# Reading a Three-Helix Binder Against an Actinomycetota Oxidoreductase, Change by Change

## The site and the starting design

The target is a TIGR03618 family F420-dependent PPOX class oxidoreductase from Actinomycetota; the sequence shown may be a single domain of it.

Target: MTDAEIAEFLAPPRNLQVATINRDGTPHLVTMYYAVIDDRIAFWTYRKSQKVLNLRRDPRITVLVEDGTAYGELRGVQMAGRAILSDDHEAVMDVGKRLFVRYFGDLDDAAMAGVEASGAKRVAITVEPDRVVSWDHRKLGGTY

The starting binder is a minibinder of 63 residues.

Starting design: SDRLERALAKLREAAEGVSRERLLEIAAFLMFDLDDLTSDGGDPEDVRDVEEIIAEIYELADQ

The two are predicted to dock like this:
Amino acid sequence: MTDAEIAEFLAPPRNLQVATINRDGTPHLVTMYYAVIDDRIAFWTYRKSQKVLNLRRDPRITVLVEDGTAYGELRGVQMAGRAILSDDHEAVMDVGKRLFVRYFGDLDDAAMAGVEASGAKRVAITVEPDRVVSWDHRKLGGTY
Amino acid sequence: SDRLERALAKLREAAEGVSRERLLEIAAFLMFDLDDLTSDGGDPEDVRDVEEIIAEIYELADQ
Repeated sequence: MTDAEIAEFLAPPRNLQVATINRDGTPHLVTMYYAVIDDRIAFWTYRKSQKVLNLRRDPRITVLVEDGTAYGELRGVQMAGRAILSDDHEAVMDVGKRLFVRYFGDLDDAAMAGVEASGAKRVAITVEPDRVVSWDHRKLGGTY
Repeated sequence: SDRLERALAKLREAAEGVSRERLLEIAAFLMFDLDDLTSDGGDPEDVRDVEEIIAEIYELADQ
């Protein structure tokens, strides 16, 4: 995919697979919801979670978004790089608001109260990619 | 608990006139907090706090 095609693929809500490195070198893998902020993948998670403990020790992160089940429809984007963590309340809330809007739409006062409750013990995480790999099997020539 | 009580108070105030469907969307957003906590060694106190907020939303939705 081109950069524009990657941005278009990431724009709708999808599931993010997040890999971090455990102390013993084994991979830690979880599914997260994500936002796109300034063309970077961002998410938020609990400050005391294993993925955050891993990232504070070793900032290496690999993320994956994929779609499709039939071989000719498979699409995906993998990014390997570094996580940037922020405990700043404004940064945490910006991620939470964008996640709500992305997955559920309008941000009214009730949604804001939910985001504030959810974000109280979270950290914001932005992926800084060093390497991007993508595939789109629809380009392999289906009927044409 | 004090932080939880403030969150519940804000939620009750903000929920006035909010549709059932909208409250269920907010509950769904918070259900992902439970998944994040339970899949990744979350603190049991944090799990209970999130569960209580979700329960409050369901009560408001059933009014």

No one has measured any of this binding: the structures, and the verdicts drawn from their predicted interfaces, are all computed.

The target's site mixes three kinds of surface. Trp44, Phe100 and Phe104 offer greasy, aromatic ground, next to a helix with small residues such as Ala110, Ala113 and Ser118. Asp106, Asp108, Asp109 and Glu116 supply negative charge. Lys51, Lys121 and Arg122 supply positive charge, with Tyr33 and Tyr46 nearby.

The binder meets this surface mostly through its second helix. Its Phe29 sits among the target's aromatics, its Arg22 faces the acidic loop, and its Asp33, Asp36 and Asp40 face the basic residues. Helix 1 lies along the target's small-residue helix, and helix 3 adds a contact between the binder's Asp46 and the target's Lys121.

## Along helix 2

The first variant puts glutamine in place of Leu30 and tryptophan in place of Leu37, both on helix 2. In the parent, Leu30 rests on the target's Ser118 and Leu37 on its Tyr46. The pair is predicted to diminish binding, so the parent stays. Gln30 now hydrogen-bonds to the backbone of Gly114, but Trp37 finds no lasting partner. The whole pose shifts, and the binder's Asp33 loses its hydrogen bond to Ser118. Tryptophan's bulk may be hard to fit beside Tyr46, though the two changes can't be separated.

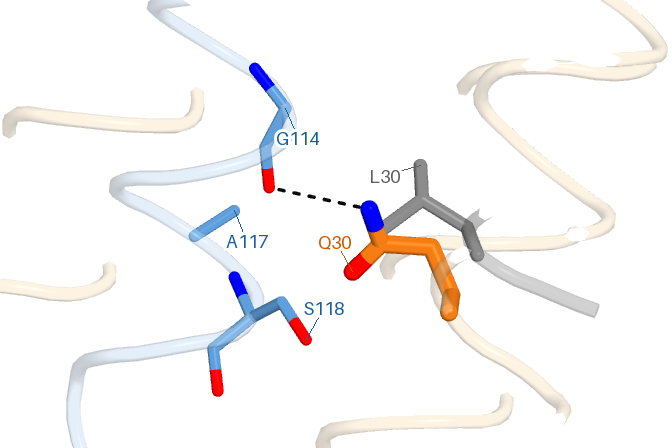
Glutamine (orange) in place of Leu30 (gray), with the target's Gly114, Ala117 and Ser118 in blue. Throughout, dashed lines are the polar contacts of just the one model drawn; a bond that most other predictions lack is treated as absent in the text.

The next variant places glutamate at Arg22 and leucine at Ile26. Arg22 forms a salt bridge with the target's Asp108, hydrogen-bonds to the backbone of Phe104 and Asp106, and lies against Phe100. Ile26 nestles against Phe100, Ala110 and Ala111. Together the changes are expected to hurt, and the parent is kept. Glu22 now sits close to Asp108, negative beside negative, while Leu26 keeps only Ala110. The likely reason is charge repulsion, with the lost contact at position 26 a possible contributor.

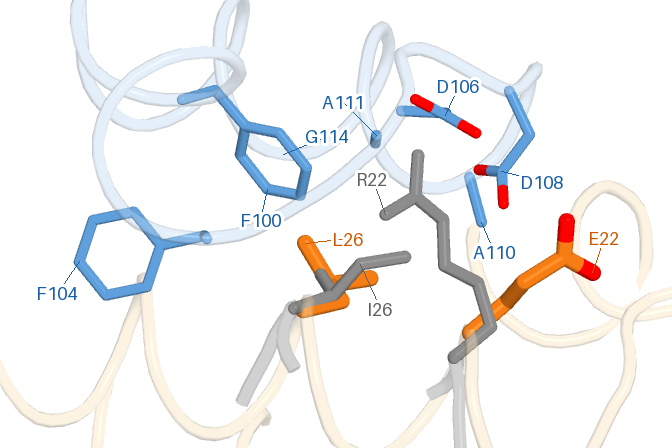
Glutamate in place of Arg22 and leucine in place of Ile26, near the target's Phe100, Phe104, Asp106, Asp108, Ala110, Ala111 and Gly114.

A triple variant follows: lysine in place of Arg22, proline in place of Asp33 and asparagine in place of Asp36. Arg22 has the contacts just described. Asp33 bonds to the target's Ser118 and pairs with Arg122; Asp36 pairs with both Lys51 and Arg122 and hydrogen-bonds to Thr45. Predicted affinity decreases sharply, and the parent carries on. The model can't settle on a trustworthy placement, so there are no new contacts to read. Removing two negative charges that face Lys51 and Arg122 is a plausible cause, but no single change can be blamed.

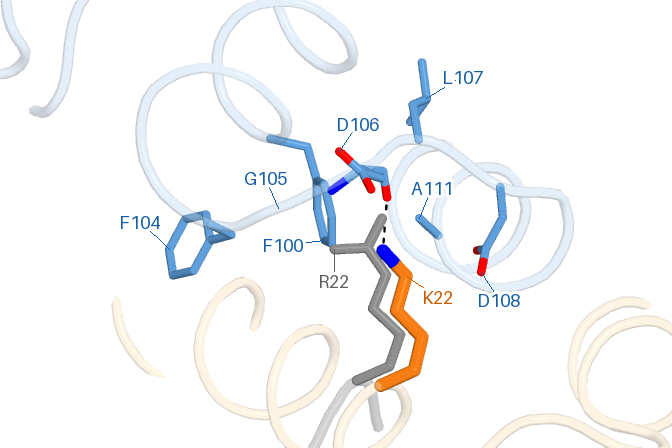
Lysine in place of Arg22, near the target's Phe100, Phe104, Gly105, Asp106, Leu107, Asp108 and Ala111.

One change comes next, leucine in place of Phe29. This phenylalanine is the most buried-looking contact of helix 2, touching the target's Trp44, Leu99, Phe100, Phe104 and Val115. The swap is predicted to diminish binding, and the parent remains. Leu29 holds on to Trp44 and Val115 and adds Ser118, but loses Leu99 and both phenylalanines as the pose shifts. Leucine is smaller and not aromatic, which probably suits this aromatic patch less well.

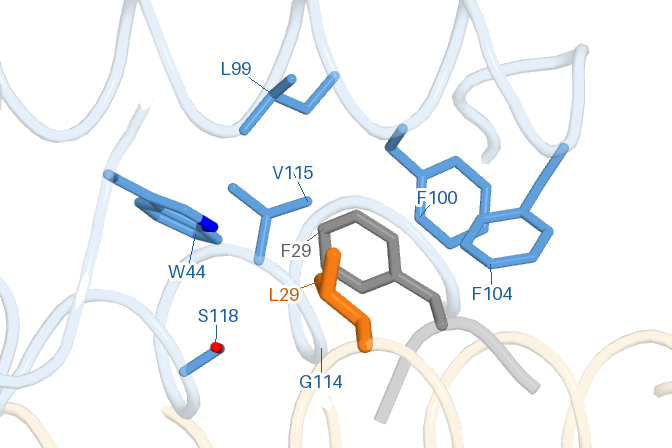
Leucine in place of Phe29, near the target's Trp44, Leu99, Phe100, Phe104, Gly114, Val115 and Ser118.

## Helix 1 and the aromatic patch

On helix 1, isoleucine replaces Leu11, whose only contact is a light brush against the target's Ala113. This variant is expected to help, and it becomes the new parent. The new side chain grazes Ala113 just as the old one did. Leucine and isoleucine are equal in size and polarity, so the contacts don't explain the gain.

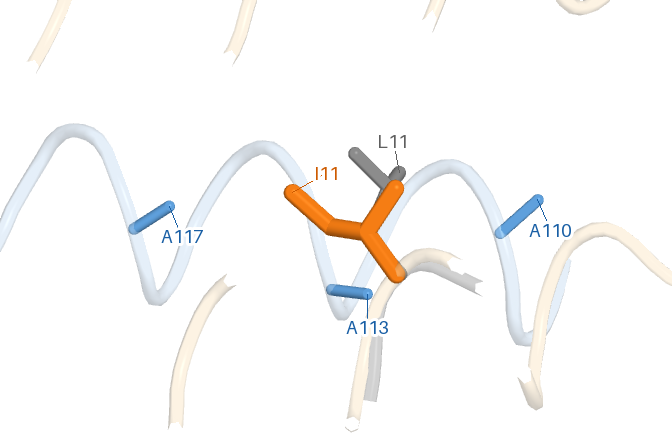
Isoleucine in place of Leu11, near the target's Ala110, Ala113 and Ala117.

With Ile11 in place, a double variant tries glycine for Ala14, which touches the target's Asp109 and Ala110 from helix 1, and leucine for Phe29, still set among Trp44, Leu99, Phe100, Phe104 and Val115. Predicted affinity decreases by a wide margin, and the parent is unchanged. No dependable pose emerges. Both changes trim side chains that touch the target, which may be too much to lose, but this pair alone doesn't show which matters.

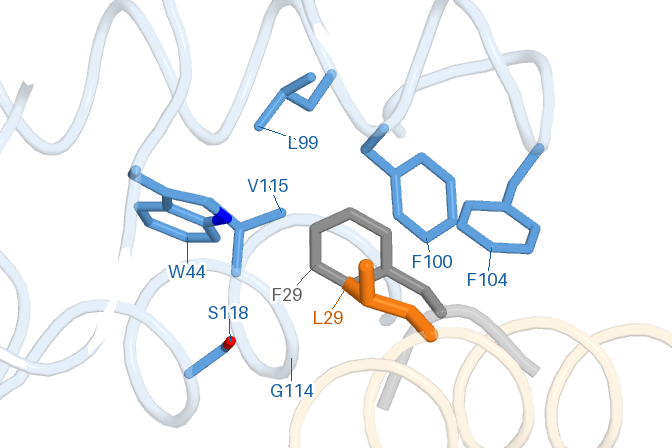
Leucine in place of Phe29, from the variant that also changes Ala14, near the target's Trp44, Leu99, Phe100, Phe104, Gly114, Val115 and Ser118.

The same leucine in place of Phe29 is then made alone in this parent, with the same five target contacts at stake. It too is predicted to diminish binding greatly, so the parent holds. Again the binder's placement is too uncertain to read. Since Ala14 is untouched here, the loss of the phenylalanine is enough by itself to produce the large predicted drop, in keeping with a need for aromatic bulk in this parent.

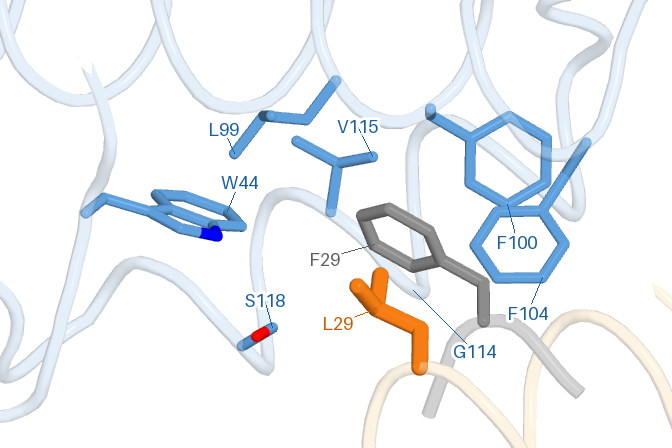
Leucine in place of Phe29 as a lone change, near the target's Trp44, Leu99, Phe100, Phe104, Gly114, Val115 and Ser118.

One turn earlier on helix 2, valine replaces Ile26, which leans on the target's Phe100, Ala110 and Ala111. The change is predicted to boost binding, and Val26 is carried forward. It keeps Phe100 and Ala110 and gives up Ala111. Elsewhere, the binder's Phe29 now reaches Gly114 and Ser118, while Ala14 lets go of Ala110. A slightly smaller side chain may let the neighboring phenylalanine settle more fully.

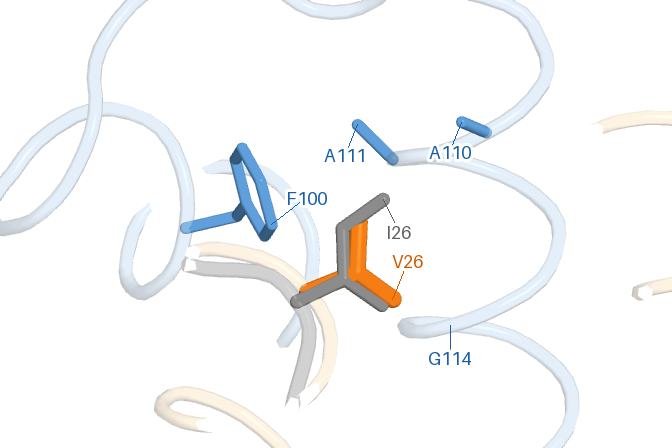
Valine in place of Ile26, near the target's Phe100, Ala110, Ala111 and Gly114.

## Where helices 1 and 2 meet the target's helix

Two polar changes arrive together: glutamine in place of Ala7 on helix 1, which only grazes the target's Ala117, and asparagine in place of Glu25 on helix 2, which lies on Phe104. The pair is expected to help and becomes part of the parent. Gln7 makes a fuller contact with Ala117, and Asn25 keeps its place on Phe104. The binder's Arg22 gains a salt bridge with Asp106, though it loses its contact with Phe100. Gln7's longer side chain may account for some of the gain, but the two changes are not separated.

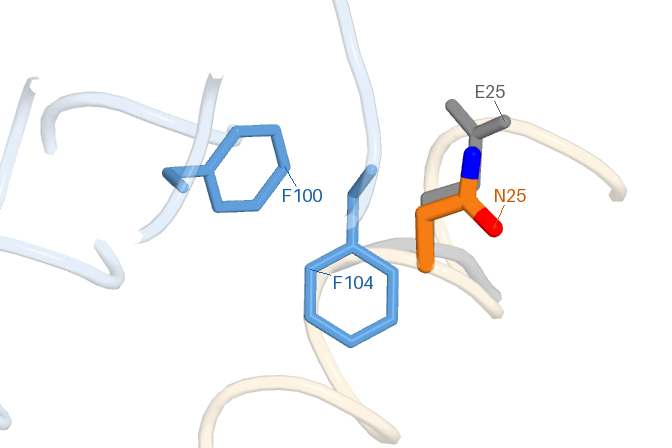
Asparagine in place of Glu25, near the target's Phe100 and Phe104.

Another triple variant puts phenylalanine at Leu30, glutamate at Phe32 and glutamate at Asp36. In the current parent, Leu30 touches the target's Ser118, Phe32 lies against Tyr33, Tyr103 and Phe104, and Asp36 pairs with Lys51 and Arg122 while bonding to Thr45. Predicted affinity barely moves, and the parent is retained. Phe30 spreads over Gly114, Ala117 and Ser118; Glu32 keeps Tyr33 and Phe104; Glu36 retains every contact of the aspartate. Keeping the negative charge at position 36 is probably why its pairing survives.

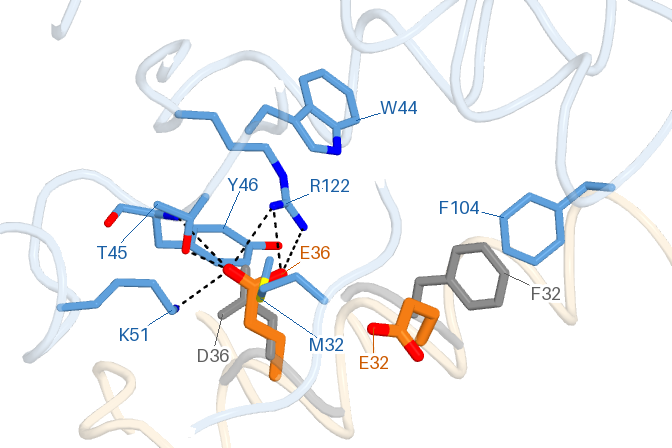
Glutamate in place of both Phe32 and Asp36, near the target's Met32, Trp44, Thr45, Tyr46, Lys51, Phe104 and Arg122.

## The loop after helix 2 and the acidic edge

Next come tyrosine in place of Ala14, histidine in place of Leu30 and alanine in place of Asp40. Ala14 touches the target's Asp109 and Leu30 its Ser118. Asp40, in the loop after helix 2, does much more: it pairs with Lys51, hydrogen-bonds to His28 and to the backbone of Gln50 and Lys51, and rests on Ser49. The variant is predicted to diminish binding severely, leaving the parent in place. The model gives no reliable pose. Alanine can't replace aspartate's charge or hydrogen bonds, a likely factor, though the other two changes may contribute.

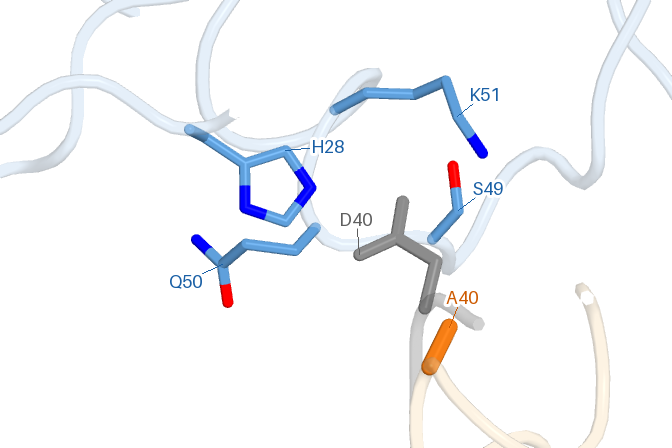
Alanine in place of Asp40, laid onto the earlier design's pose, near the target's His28, Ser49, Gln50 and Lys51.

A lone change returns to position 22, with serine in place of the arginine that now pairs with the target's Asp106 and Asp108. Predicted affinity stays about level, so the parent is not replaced. Ser22 swaps both salt bridges for one hydrogen bond to Asp108. A small, neutral, polar residue seems able to stand in here, perhaps because it brings no negative charge to an acidic area.

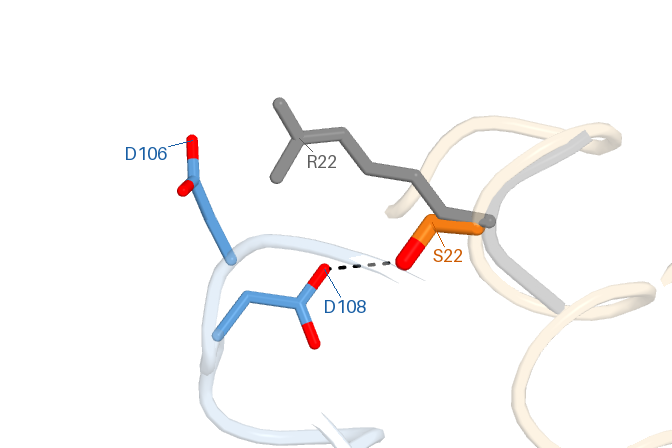
Serine in place of Arg22, near the target's Asp106 and Asp108.

Isoleucine in place of Ala28, glutamate in place of Asp40 and isoleucine in place of Val50 form the next variant. Ala28 touches the target's Phe104, Asp40 has the dense set of contacts already described, and Val50, on helix 3, only skims Tyr46. The set is expected to hurt badly, and the parent stands. Yet most contacts persist: Ile28 still meets Phe104, and Glu40 keeps its salt bridge with Lys51, losing only the bond to His28. Ile50 touches nothing steadily. These modest losses don't account for so large a predicted drop.

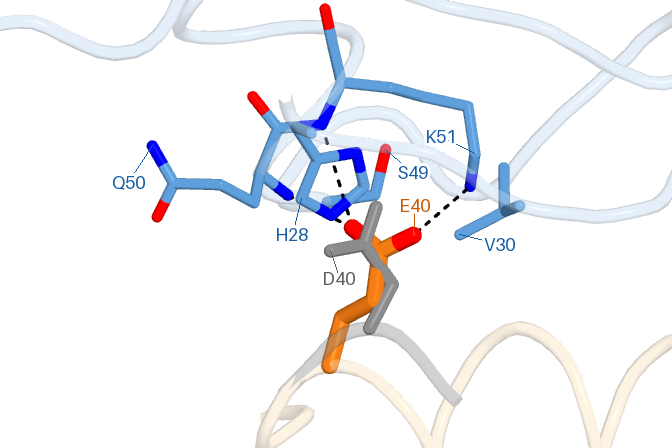
Glutamate in place of Asp40, near the target's His28, Val30, Ser49, Gln50 and Lys51.

## Around Tyr33, Ala113 and Arg122

Glutamine now replaces Phe32, which lies on the target's Tyr33, Tyr103 and Phe104, and glutamate replaces Val50, with its faint touch on Tyr46. Predicted affinity decreases, and the parent persists. Gln32 keeps only Tyr33, and Glu50 comes just within reach of Lys121. Glutamine brings neither phenylalanine's aromatic surface nor a charge, which may be why it falls short, although Glu50 could share the blame.

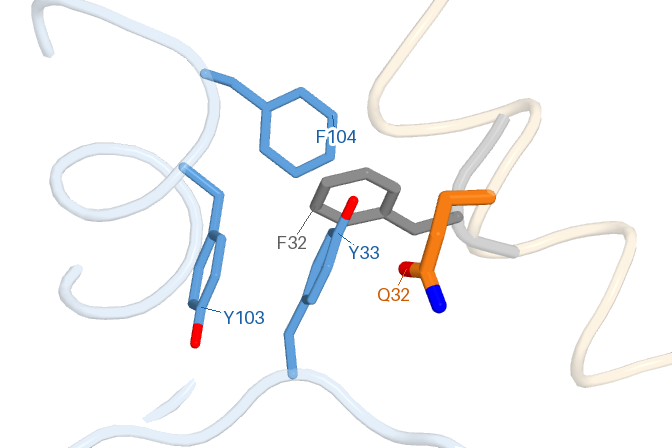
Glutamine in place of Phe32, near the target's Tyr33, Tyr103 and Phe104.

Position 11 comes up again, by itself, with valine in place of the isoleucine that now sits firmly on the target's Ala113. The change is predicted to diminish binding, and Ile11 stays. Val11 only skims Ala113. The simplest reading is size: valine is smaller and covers less of the alanine.

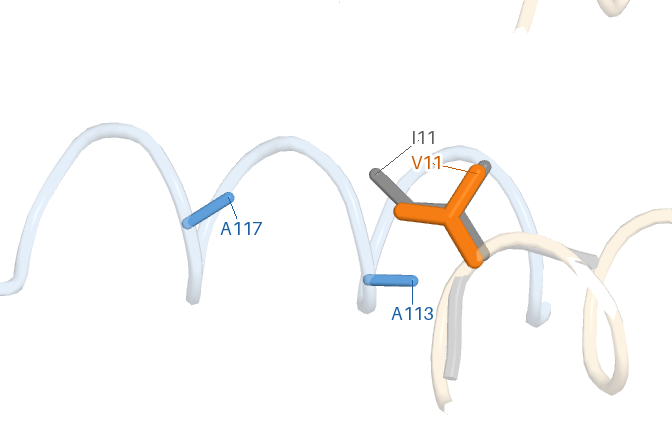
Valine in place of Ile11, near the target's Ala113 and Ala117.

Three charged residues are then introduced at once: arginine in place of Lys10, glutamate in place of Phe32 and glutamate in place of Asp43. Lys10 forms a salt bridge with the target's Glu116, Phe32 covers Tyr33, Tyr103 and Phe104, and Asp43, in the loop before helix 3, has no steady contact. The trio is predicted to boost binding and becomes the new parent. Arg10 pairs with both Asp109 and Glu116 and touches Ala113. Glu32 keeps Tyr33 and pairs with Arg122. Glu43 pairs with Lys48, while its backbone bonds to Tyr46. Each new charge meets its opposite, a likely source of the gain, but the shares can't be divided.

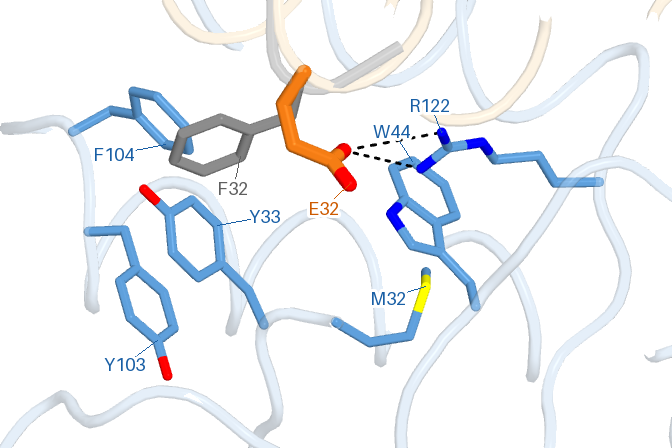
Glutamate in place of Phe32, near the target's Met32, Tyr33, Trp44, Tyr103, Phe104 and Arg122.

## The greasy center and its charged border

On this parent, tyrosine replaces Val26, valine replaces Leu30 and lysine replaces Glu32. Val26 lies on the target's Phe100 and Ala110, Leu30 lightly meets Gly114 and Ser118, and Glu32 has its salt bridge with Arg122. Predicted affinity decreases heavily, and the parent is kept. Tyr26 loses Phe100, Val30 loses its contacts, and Lys32 retains Tyr33 but not the pairing with Arg122. Positive charge near an arginine is a poor match and probably contributes, alongside a bulky residue at 26.

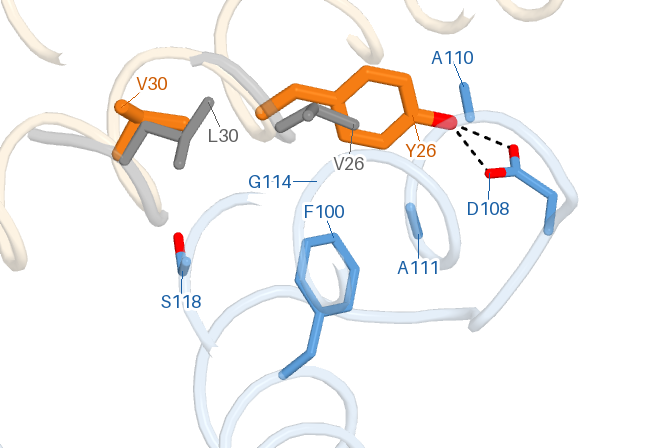
Tyrosine in place of Val26 and valine in place of Leu30, near the target's Phe100, Asp108, Ala110, Ala111, Gly114 and Ser118.

Tyrosine in place of Arg10, tyrosine in place of Phe29 and aspartate in place of Glu32 come as a set. Arg10 pairs with the target's Asp109 and Glu116; Phe29 meets Trp44, Phe100, Phe104, Gly114, Val115 and Ser118; Glu32 pairs with Arg122. The set is expected to hurt, so the parent goes on. Tyr29 keeps all six contacts and adds a hydrogen bond to the backbone of Gly96. Tyr10 and Asp32, however, give up their salt bridges. Those lost charge pairs are the likelier explanation, with aspartate's shorter side chain perhaps falling short of Arg122.

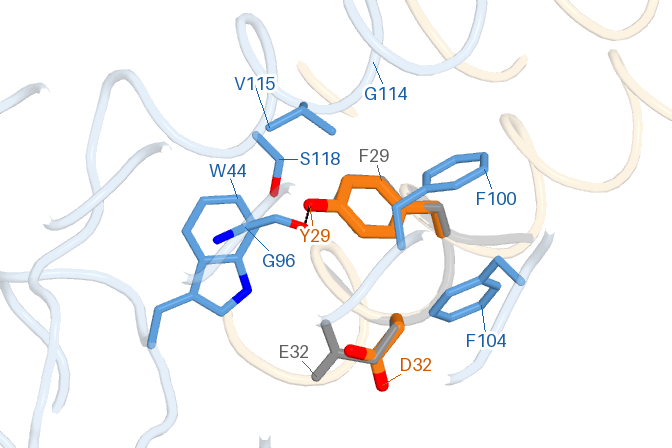
Tyrosine in place of Phe29 and aspartate in place of Glu32, near the target's Trp44, Gly96, Phe100, Phe104, Gly114, Val115 and Ser118.

Glycine in place of Ala14 and leucine in place of Phe29 are paired once more, now in the current parent. Ala14 touches the target's Asp109, and Phe29 has the six contacts just listed. This time there is essentially no predicted change, and the parent is not displaced. Leu29 loses Trp44 but keeps the other five, and the backbones of Gly14 and the target's Ala110 now share a hydrogen bond. The contacts kept here may cushion the loss of aromatic bulk, so the cost of leucine appears to depend on the surrounding design.

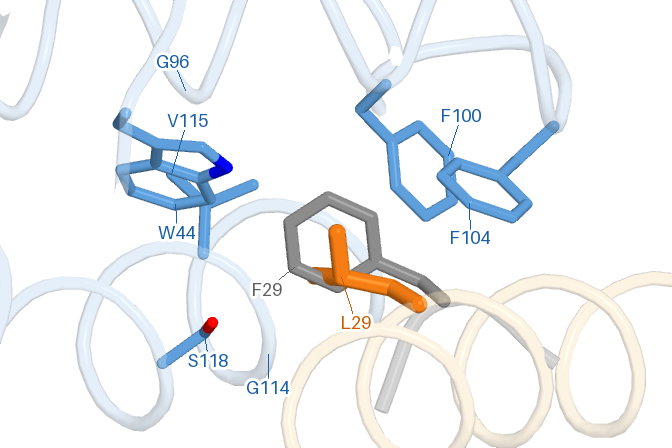
Leucine in place of Phe29, near the target's Trp44, Gly96, Phe100, Phe104, Gly114, Val115 and Ser118.

The best design overall is therefore the one that took on Arg10, Glu32 and Glu43, on top of Gln7, Ile11, Asn25 and Val26. Its predicted binding is far better than that of the start, and its modelled interface is confident.

Final design: SDRLERQLARIREAAEGVSRERLLNVAAFLMEDLDDLTSDGGEPEDVRDVEEIIAEIYELADQ

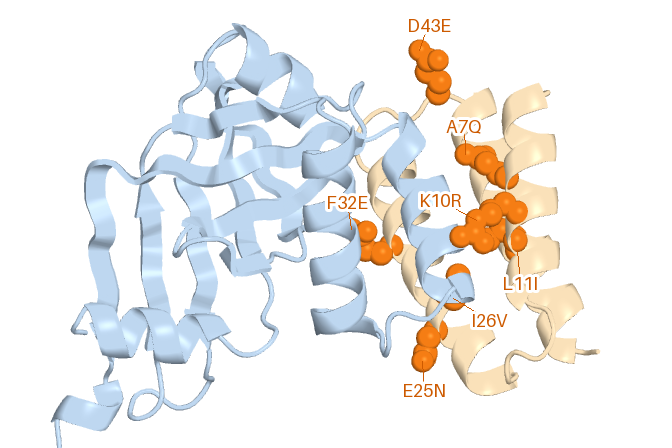
The whole final complex, with the target in pale blue, the binder in pale orange and the side chains that differ from the start as orange spheres.

## What this target wants from a binder

The predictions favor a greasy center with matched charges around it. Position 29 is the anchor, facing the target's Trp44, Phe100 and Phe104. Phenylalanine serves it well; leucine alone is costly in two earlier parents, yet tolerated alongside Gly14 in the final one. Beside it, position 26 favors a compact branched side chain, with valine ahead of isoleucine. Leucine and tyrosine appear only in losing combinations. On helix 1, isoleucine at position 11 is favored over both leucine and valine, even though the contacts explain only part of that.

The basic residues call for negative charge. Aspartates at 33, 36 and 40 face Lys51, Arg122 and their neighbors. Position 36 seems to accept glutamate, while the variants that remove the charge at 33 and 36, or at 40, are predicted to do much worse. Even glutamate at 40 belongs to a set with a large predicted loss, so aspartate is the safer choice there. At position 32, phenylalanine and glutamate both appear workable, glutamate best when it pairs with Arg122; glutamine, aspartate and lysine all sit in weaker combinations. Glutamate at 43 gives Lys48 a partner.

The acidic residues call for the reverse. Arginine at position 10 can pair with Asp109 and Glu116. At position 22, arginine and serine are predicted to be about equal, while glutamate places like charges together.

What to avoid, then, is negative charge beside Asp108, positive charge beside Arg122, lost charge opposite Lys51, and extra bulk at position 26. Most of these cautions rest on changes made together, so they are best treated as leads to test one at a time.